Nanobody design against a bacterial nitroreductase family deazaflavin-dependent oxidoreductase

Target sequence: MAAWDDEVIEEFRAGEGRVGGPFAGYDLLLLTTIGAKSGLPHTKPVMYRRDGDRLVIVASNAGAPRNPAWFHNLRAHPAVTVQVGVELFEADAEVIEPGPERDRLHAAMVAILPALAEYEHTAGRAVPVVALTRRPVGDAG

Starting nanobody, numbered sequentially along the chain: QVQLVESGGGLVQAGGSLRLSCAASGFTIIFDNTAWYRQAPGKEREWVAAILAETLEEKYADSVKGRFTISRDNAKNTVYLQMNSLKPEDTAVYYCYVDAEESYWGQGTQVTVSA

In silico complex, binder last:
Amino acid sequence: MAAWDDEVIEEFRAGEGRVGGPFAGYDLLLLTTIGAKSGLPHTKPVMYRRDGDRLVIVASNAGAPRNPAWFHNLRAHPAVTVQVGVELFEADAEVIEPGPERDRLHAAMVAILPALAEYEHTAGRAVPVVALTRRPVGDAG
Amino acid sequence: QVQLVESGGGLVQAGGSLRLSCAASGFTIIFDNTAWYRQAPGKEREWVAAILAETLEEKYADSVKGRFTISRDNAKNTVYLQMNSLKPEDTAVYYCYVDAEESYWGQGTQVTVSA
């Protein structure tokens, strides 16, 4: 049997971004990062929220003390691939610096992920907030 | 070493209740997705209930909503499935599942619901 991530990714791609079972009803994107050590692509389904033209994700790792692997990967290689629904595109990842913008985005994420309000306390670390900005498609095609 | 051990299965009359337990050792389940699956004879395994680590929400298959409750006790590192209003079609081997860095399955516990 495939791991849950693999099953979710397969279902996501087959269902135009919709998934069933335990993940039904969540807004998910597929984030593909380049492994910081391996140089190989790694794809993970991640909850997100739209903020204007940006997609916002948080490195909560369910309150675990370590950041998720995809966070370390995108710090090393900020050019990532994102799939939302049927759209697959390249994006630039930006770790949002501490300050009012980080706080606003964090609060917006708490609105869809209430557990996030507790995770910085539980994890004993700041939970990084990451914005994904879609790269424009080239004119020449 | 990681282990998941189910208990609490058995024979029960329709309308009855059972509580399944799944004790985890070798890791802490609080940070991982946890679930119950079941497999009836001659059928494919199906998802029954889950607690999602990221959201802490309890999720249920339509066939068990309102009758089954998943929970966990972090201090005991244990996941539970309270099964009420049992029906003969709930007869199956029930498996505990944890979706950590690797997928971990328990050995299964038989639940048999007689008419």
């Amino acid at each position: 049997m495939a791991a849950w991530d693999d099953e979710v990714i397969e279902e996501f791609r087959a269902g135009e971004g919709r998934v069933g079972g335990p993940f039904a009803g969540y807004d998910l994107l597929l984030l593909t990062t380049i492994g910081a050590k391996s140089g190989l692509p790694h794809t993970k389904p991640v909850m997100y929220r739209r903020d204007g033209d940006r997609l916002v994700i948080v490195a909560s790792n369910a309150g675990a003390p370590r950041n998720p692997a995809w966070f370390h990967n995108l710090r090393a290689h900020p050019a990532v691939t994102v799939q939302v629904g049927v759209e697959l595109f390249e994006a630039d990842a930006e770790v949002i610096e501490p300050g009012p913008e980080r706080d606003r985005l964090h609060a917006a994420m708490v609105a869809i992920l209430p557990a996030l309000a507790e995770y910085e306390h539980t994890a004993g670390r700041a939970v990084p907030v990451v914005a994904l900005t879609r790269r424009p498609v080239g004119d020449a095609g | 070493q990681v282990q998941l051990v189910e208990s609490g299965g058995g024979l029960v009359q329709a309308g009855g209740s059972l509580r399944l337990s799944c004790a985890a050792s070798g890791f802490t389940i609080i940070f991982d997705n946890t679930a119950w699956y079941r497999q009836a004879p001659g059928k494919e395994r199906e998802w029954v209930a889950a607690i999602l680590a990221e959201t802490l929400e309890e999720k249920y298959a339509d066939s068990v909503k309102g009758r089954f409750t998943i929970s966990r006790d972090n201090a005991k590192n244990t996941v539970y499935l309270q099964m009420n209003s049992l029906k003969p079609e709930d007869t199956a081997v029930y498996y505990c599942y944890v979706d950590a860095e690797e997928s971990y399955w328990g050995q299964g516990t038989q639940v048999t619901v007689s008419a």

Every structure and binding outcome here came from computation, and none was measured.

1. The first trial changed binder glutamate 54 to isoleucine in CDR2 and tyrosine 97 to phenylalanine in CDR3. Predicted affinity was far lower than for the starting design. Glu54 had hydrogen-bonded to target Ser60 and the Ala62 backbone, which an isoleucine side chain cannot do, while Tyr97 had rested against target Trp4. The variant could not be placed reliably, so its own contacts were unknown.

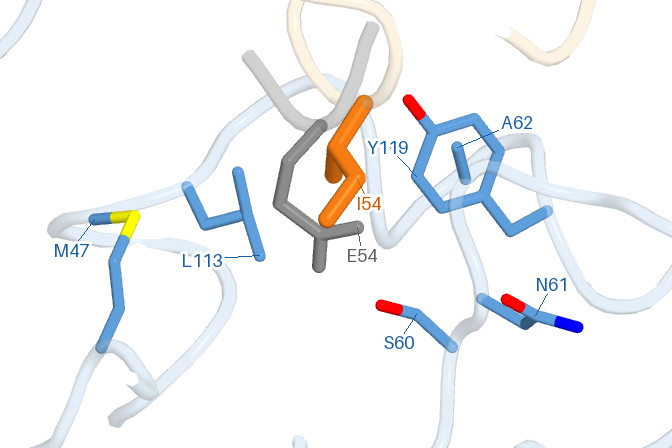
Glutamate 54 to isoleucine, overlaid on the earlier pose, with the old side chain gray, the new one orange and target residues, including Ser60, Ala62 and Tyr119, blue. Here and below, any dashes link polar atoms that lie close in one sampled model; some don't hold up in repeat predictions, and the text doesn't count them.

2. Replacing binder threonine 55 with leucine and lysine 59 with arginine, both in CDR2, was predicted to diminish binding greatly. Thr55 had hydrogen-bonded to target Tyr26 beside Met47 and Leu113, and Lys59 had bonded to the target's Ala24 backbone. Leucine may have been too bulky, but no dependable complex emerged to show this.

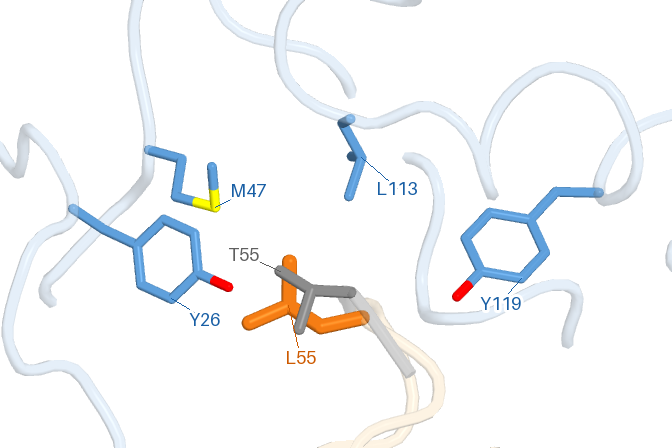
Threonine 55 to leucine, with target Tyr26, Met47 and Leu113.

3. Binder leucine 52 went to phenylalanine and lysine 59 to tyrosine. The modelled interaction became much weaker, with no trustworthy placement. Leu52, in CDR2, had nestled among target Trp4, Pro22, Phe23 and Tyr26. Two added rings may have crowded this aromatic patch, and the lysine's bond to target Ala24 may have been missed.

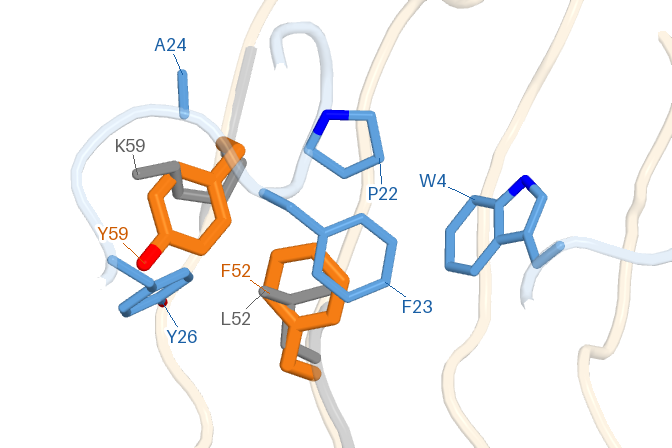
Leucine 52 to phenylalanine and lysine 59 to tyrosine, overlaid on the earlier pose near target Trp4, Pro22 and Tyr26.

4. Changing binder glutamate 54 to lysine and lysine 59 to phenylalanine was predicted to be strongly deleterious. The first replacement reversed a charge and removed the hydrogen-bond acceptor facing target Ser60, and the second removed the donor facing target Ala24. Either could have mattered, and the resulting geometry was uncertain.

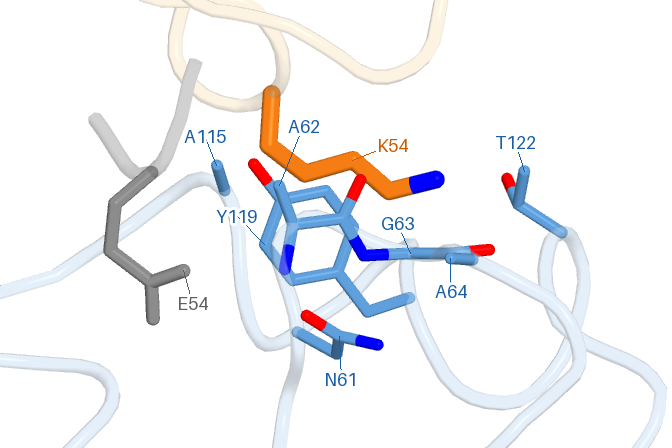
Glutamate 54 to lysine, overlaid on the earlier pose near target Ala62, Gly63 and Tyr119.

5. This trial took binder phenylalanine 31 to leucine in CDR1 and serine 103 to threonine in CDR3. The variant was far inferior by the score. Phe31 had lain along target Gly63, Ala64 and Pro65, whereas Ser103 had only grazed target Ala3. Losing the ring seemed the likelier cause, though there was no reliable structure to confirm it.

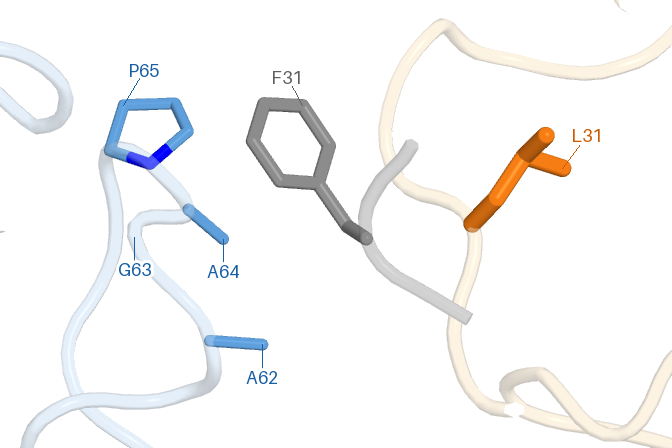
Phenylalanine 31 to leucine, overlaid on the earlier pose beside target Gly63, Ala64 and Pro65.

6. With binder alanine 35 changed to asparagine and glutamate 54 to leucine, predicted affinity was much lower. Ala35, in CDR1, had sat against target Trp4, where a larger polar group might fit poorly. The binder's position became uncertain, and the two effects could not be separated.

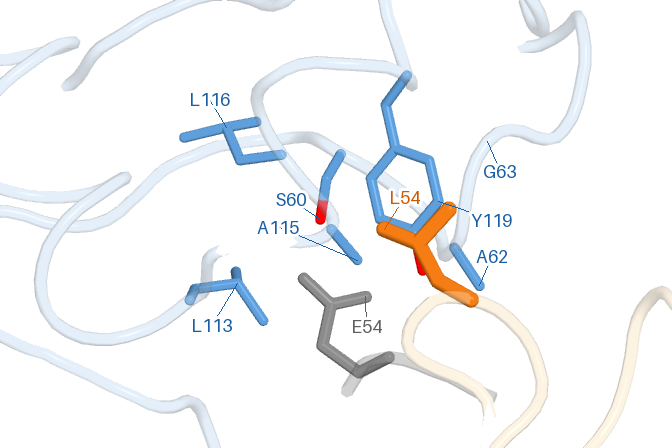
Glutamate 54 to leucine, overlaid on the earlier pose among target Ser60, Leu113, Ala115 and Tyr119.

7. Binder glutamate 54 to lysine was paired with aspartate 99 to tyrosine in CDR3. Together they were predicted to diminish binding sharply. Asp99 had touched target Trp4 close to the like-charged Asp5. Any relief of that repulsion was apparently outweighed by the added ring or the charge reversal at 54, although no credible arrangement was found.

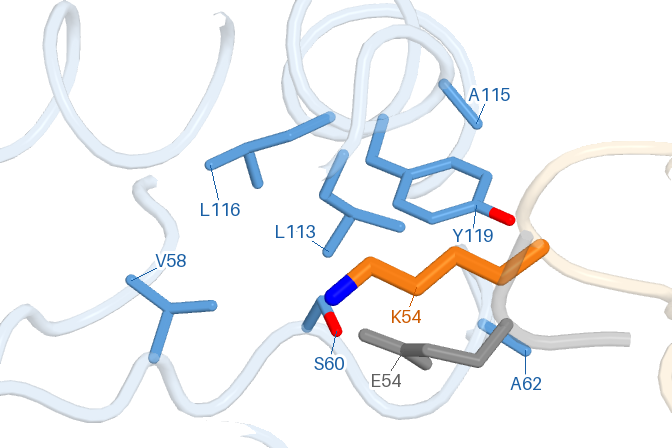
Glutamate 54 to lysine, overlaid on the earlier pose near target Ser60, Leu113 and Tyr119.

8. Binder glutamate 54 went to leucine and threonine 55 to isoleucine. The modelled interaction got weaker, though less drastically than in the preceding trials. The pair removed the side chains that had hydrogen-bonded to target Ser60, Ala62 and Tyr26. The complex was too uncertain to reveal any compensating nonpolar contacts.

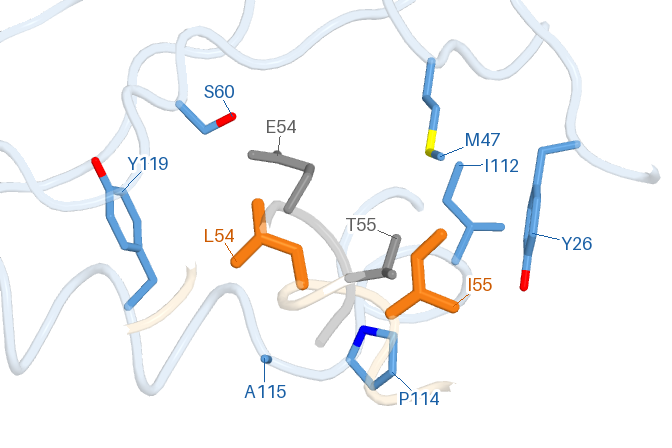
Glutamate 54 to leucine and threonine 55 to isoleucine, with target Tyr26, Met47, Ser60 and Tyr119.

9. Changing binder leucine 56 to phenylalanine and serine 103 to valine was predicted to be highly deleterious, leaving the start as the best design so far. Leu56, in CDR2, had leaned on target Ala115. A rigid ring may have fitted badly against that helix, but without a settled placement this remained conjecture.

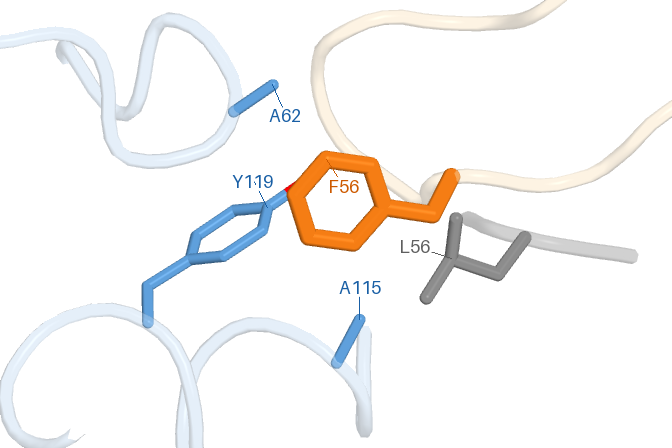
Leucine 56 to phenylalanine, with target Ala62, Ala115 and Tyr119.

10. Binder aspartate 32 went to leucine in CDR1 and glutamate 54 to leucine. The pair was predicted to boost binding, and both were carried forward. Leu54 gave up the bonds to target Ser60 and Ala62, settled against Leu113, Ala115, Leu116 and Tyr119, and made a backbone-to-backbone hydrogen bond with Ala115. Binder Phe31 moved from target Ala64 and Pro65 to Glu118, Tyr119 and Thr122, while binder Ala53 lost its backbone bond to Tyr119. Leu32 just brushed target residues 62 to 64, where aspartate had made no stable contact. Nonpolar packing on the helical surface plausibly repaid the lost bonds. Since Leu54 had also appeared in two inferior variants, its value seemed to depend on the accompanying replacement.

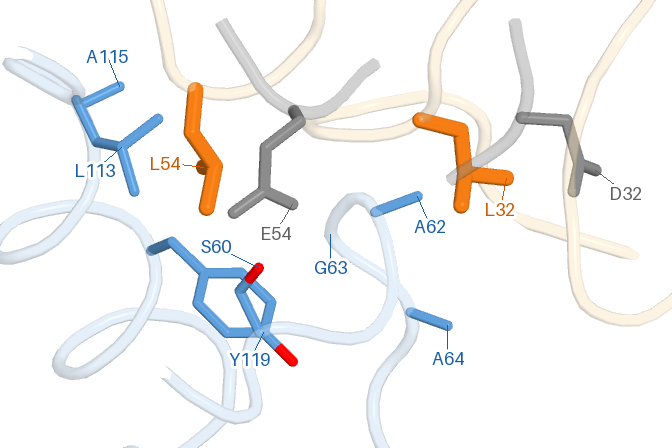
Glutamate 54 to leucine and aspartate 32 to leucine, with target Gly63, Leu113, Ala115 and Tyr119.

11. Taking binder leucine 54 to valine and threonine 55 to isoleucine left predicted affinity far below that of the best design so far. The shorter valine may have failed to span target Leu113, Ala115 and Tyr119, and isoleucine may have crowded target Tyr26 and Met47. Neither idea could be checked, as the variant had no well-defined position.

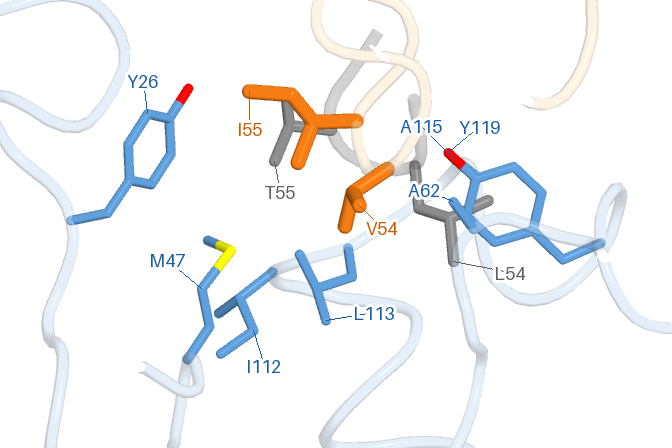
Leucine 54 to valine and threonine 55 to isoleucine, with target Tyr26, Met47, Leu113 and Tyr119.

12. Binder threonine 55 to valine came with aspartate 99 to asparagine. The result was superior by the score, and both replacements were kept. Valine, close to threonine in shape, lost the hydrogen bond to target Tyr26 but stayed against Tyr26 and Met47. Asn99 retained contact with target Trp4. Binder Leu54 traded target Leu116 for Ala62 and Gly63, and binder Glu57 stopped packing against Tyr26. A nonpolar group beside Met47, or less negative charge near the target's acidic N-terminal segment, could explain the gain.

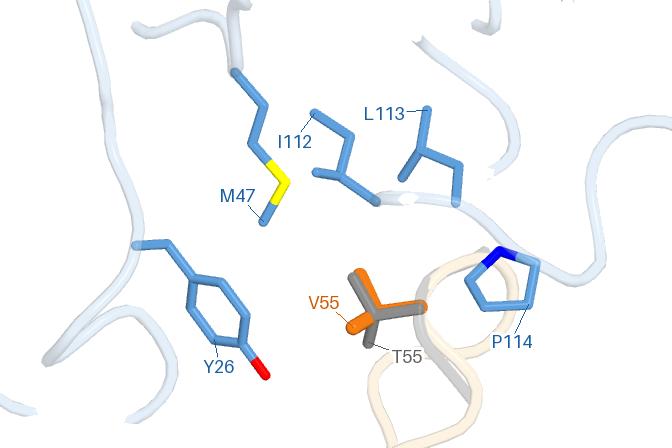
Threonine 55 to valine, with target Tyr26, Met47 and Leu113.

13. When binder leucine 52 was changed to glutamate and leucine 56 to valine, the modelled interaction became far weaker. Glu52 kept target Pro22 and Tyr26 but lost Trp4 and Phe23, and Val56 reached target Ala115 but no longer Pro114. Binder Leu54 also left target Ala62 and Gly63. Placing a charge in the aromatic patch was probably costly, and the shorter valine may have added to the loss.

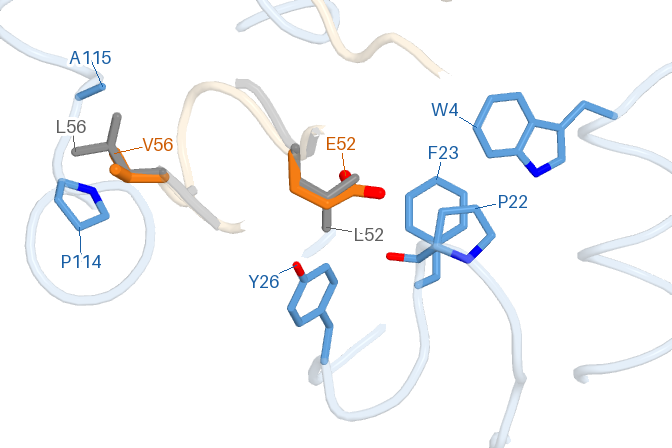
Leucine 52 to glutamate and leucine 56 to valine, with target Trp4, Phe23, Tyr26, Pro114 and Ala115.

14. Binder phenylalanine 31 to leucine, combined with leucine 56 to glutamate, was predicted to be deleterious. Leu31 held target Tyr119 and Thr122 but exchanged Glu118 for Gly63, which binder Leu32 ceased to touch. Glu56 still met target Pro114 and Ala115. The cost could have come from a smaller surface at 31 or a charge against nonpolar partners at 56.

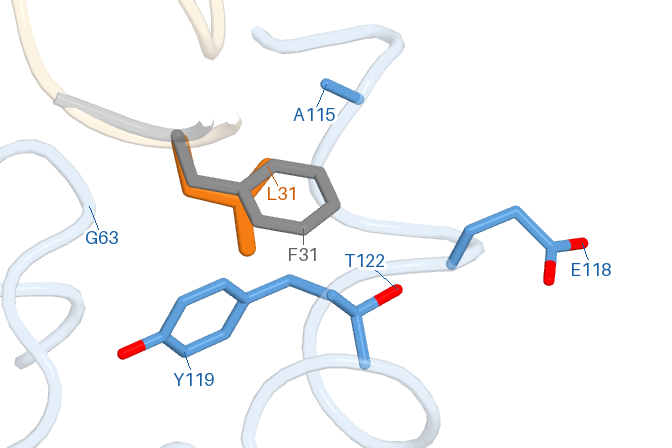
Phenylalanine 31 to leucine, with target Gly63, Glu118, Tyr119 and Thr122.

15. In CDR1, binder leucine 32 went to isoleucine and threonine 34 to serine. The pair was predicted to be roughly neutral and was not adopted. Ile32 kept target Gly63 but lost Ala64, and binder Leu54 lost target Ala62. Residue 34 only skimmed target Trp4 in either form. These loop contacts appeared to tolerate small changes.

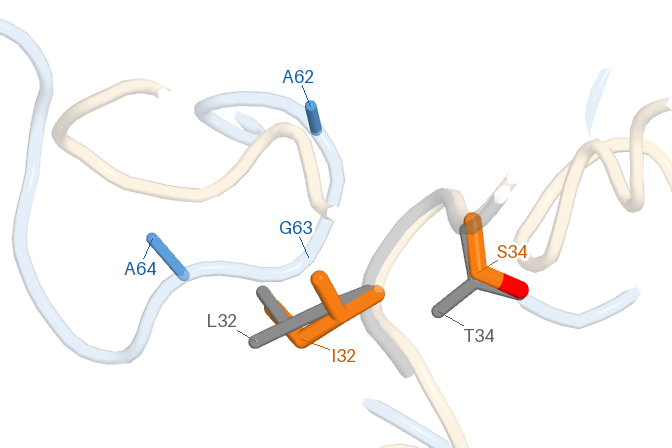
Leucine 32 to isoleucine and threonine 34 to serine, with target Ala62, Gly63 and Ala64.

16. Changing binder phenylalanine 31 to valine and threonine 34 to leucine lowered predicted affinity. Val31 touched target Gly63 and Tyr119 but not Glu118 or Thr122, and Leu34 found no lasting partner. Binder Leu54 swapped target Ala62 for Leu116. As in trial 14, a smaller residue at 31 covered less of the helix, a plausible reason for the decline.

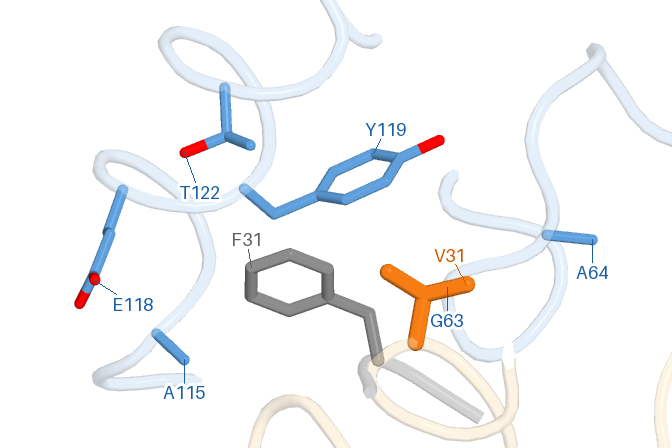
Phenylalanine 31 to valine, with target Gly63, Glu118, Tyr119 and Thr122.

17. Binder leucine 52 went to isoleucine and tyrosine 97 to phenylalanine. The combination was predicted to be beneficial and became the best design so far. Ile52 retained target Pro22, Phe23 and Tyr26, although both it and binder Ala50 lost Trp4. Phe97 stayed against Trp4, suggesting that the hydroxyl was dispensable. Target Tyr26 regained packing from binder Glu57 and acquired a hydrogen bond from binder Lys59. This closer engagement may have helped, but neither replacement was tested alone.

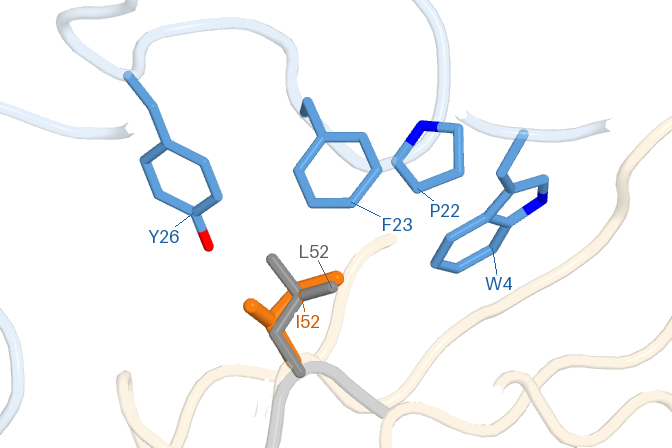
Leucine 52 to isoleucine, with target Trp4, Pro22, Phe23 and Tyr26.

18. Binder leucine 32 to valine, with valine 55 to leucine, was predicted to diminish binding greatly. Val32 made only glancing contact with target residues 62 to 64. Leu55 added target Leu113 to Tyr26 and Met47, and binder Phe31 gained target Gly63. However, binder Ile52 and Glu57 lost their packing against Tyr26, and binder Leu54 lost target Ala62. The longer side chain at 55 may have pushed its neighbours away, consistent with trial 2.

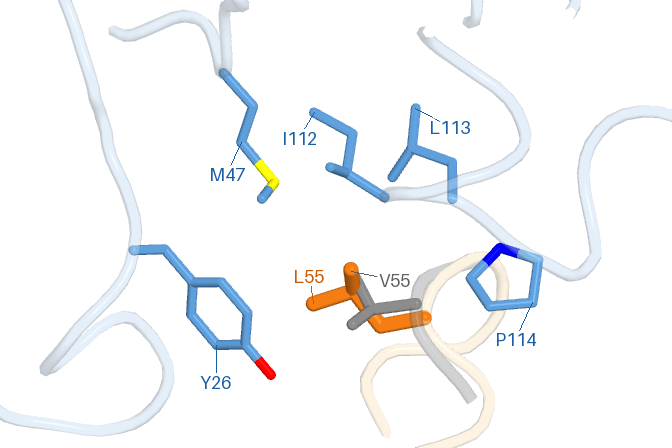
Valine 55 to leucine, with target Tyr26, Met47 and Leu113.

The overall best design came from trial 17 and carried Leu32, Ile52, Leu54, Val55, Phe97 and Asn99. It was far superior to the start by the score, and its interface was predicted with confidence.

Final sequence: QVQLVESGGGLVQAGGSLRLSCAASGFTIIFLNTAWYRQAPGKEREWVAAIIALVLEEKYADSVKGRFTISRDNAKNTVYLQMNSLKPEDTAVYYCFVNAEESYWGQGTQVTVSA

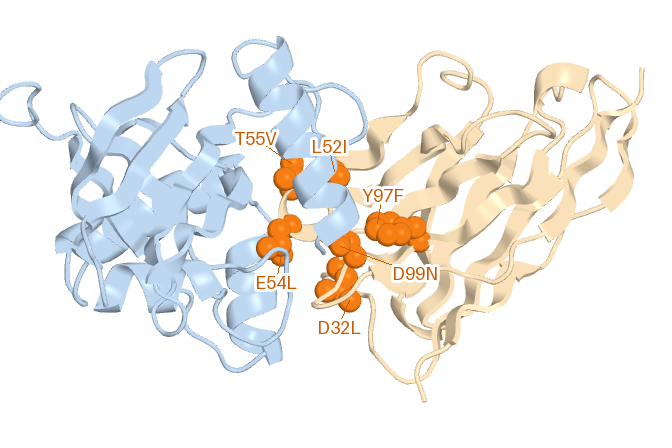
The whole final complex, with the target pale blue, the binder pale orange and side chains that differ from the start as orange spheres.

The predictions favored an interface carried by a largely nonpolar CDR2. Binder Ile52 met target Pro22, Phe23 and Tyr26, and a compact Val55 met Tyr26 and Met47. Binder Leu54 bridged the target's Ala62 loop and Leu113, Ala115 and Tyr119, while Leu56 covered target Pro114 and Ala115. Polar binder residues Glu57 and Lys59 supplied hydrogen bonds to target Tyr26, with Lys59 also holding the Ala24 backbone.

Around that core, they favored an aromatic ring at binder position 31 against the target's Tyr119 helix and leucine or isoleucine at 32. Uncharged binder residues Asn33, Tyr37, Phe97 and Asn99 surrounded target Trp4, and framework Trp47 covered target Gly21 and Pro22. The predictions argued against a charge or ring at 52, lysine at 54, side chains larger than valine at 55, shrinking Phe31, and replacing Leu56 or Lys59. Because every trial paired two replacements, each of these preferences remained an inference.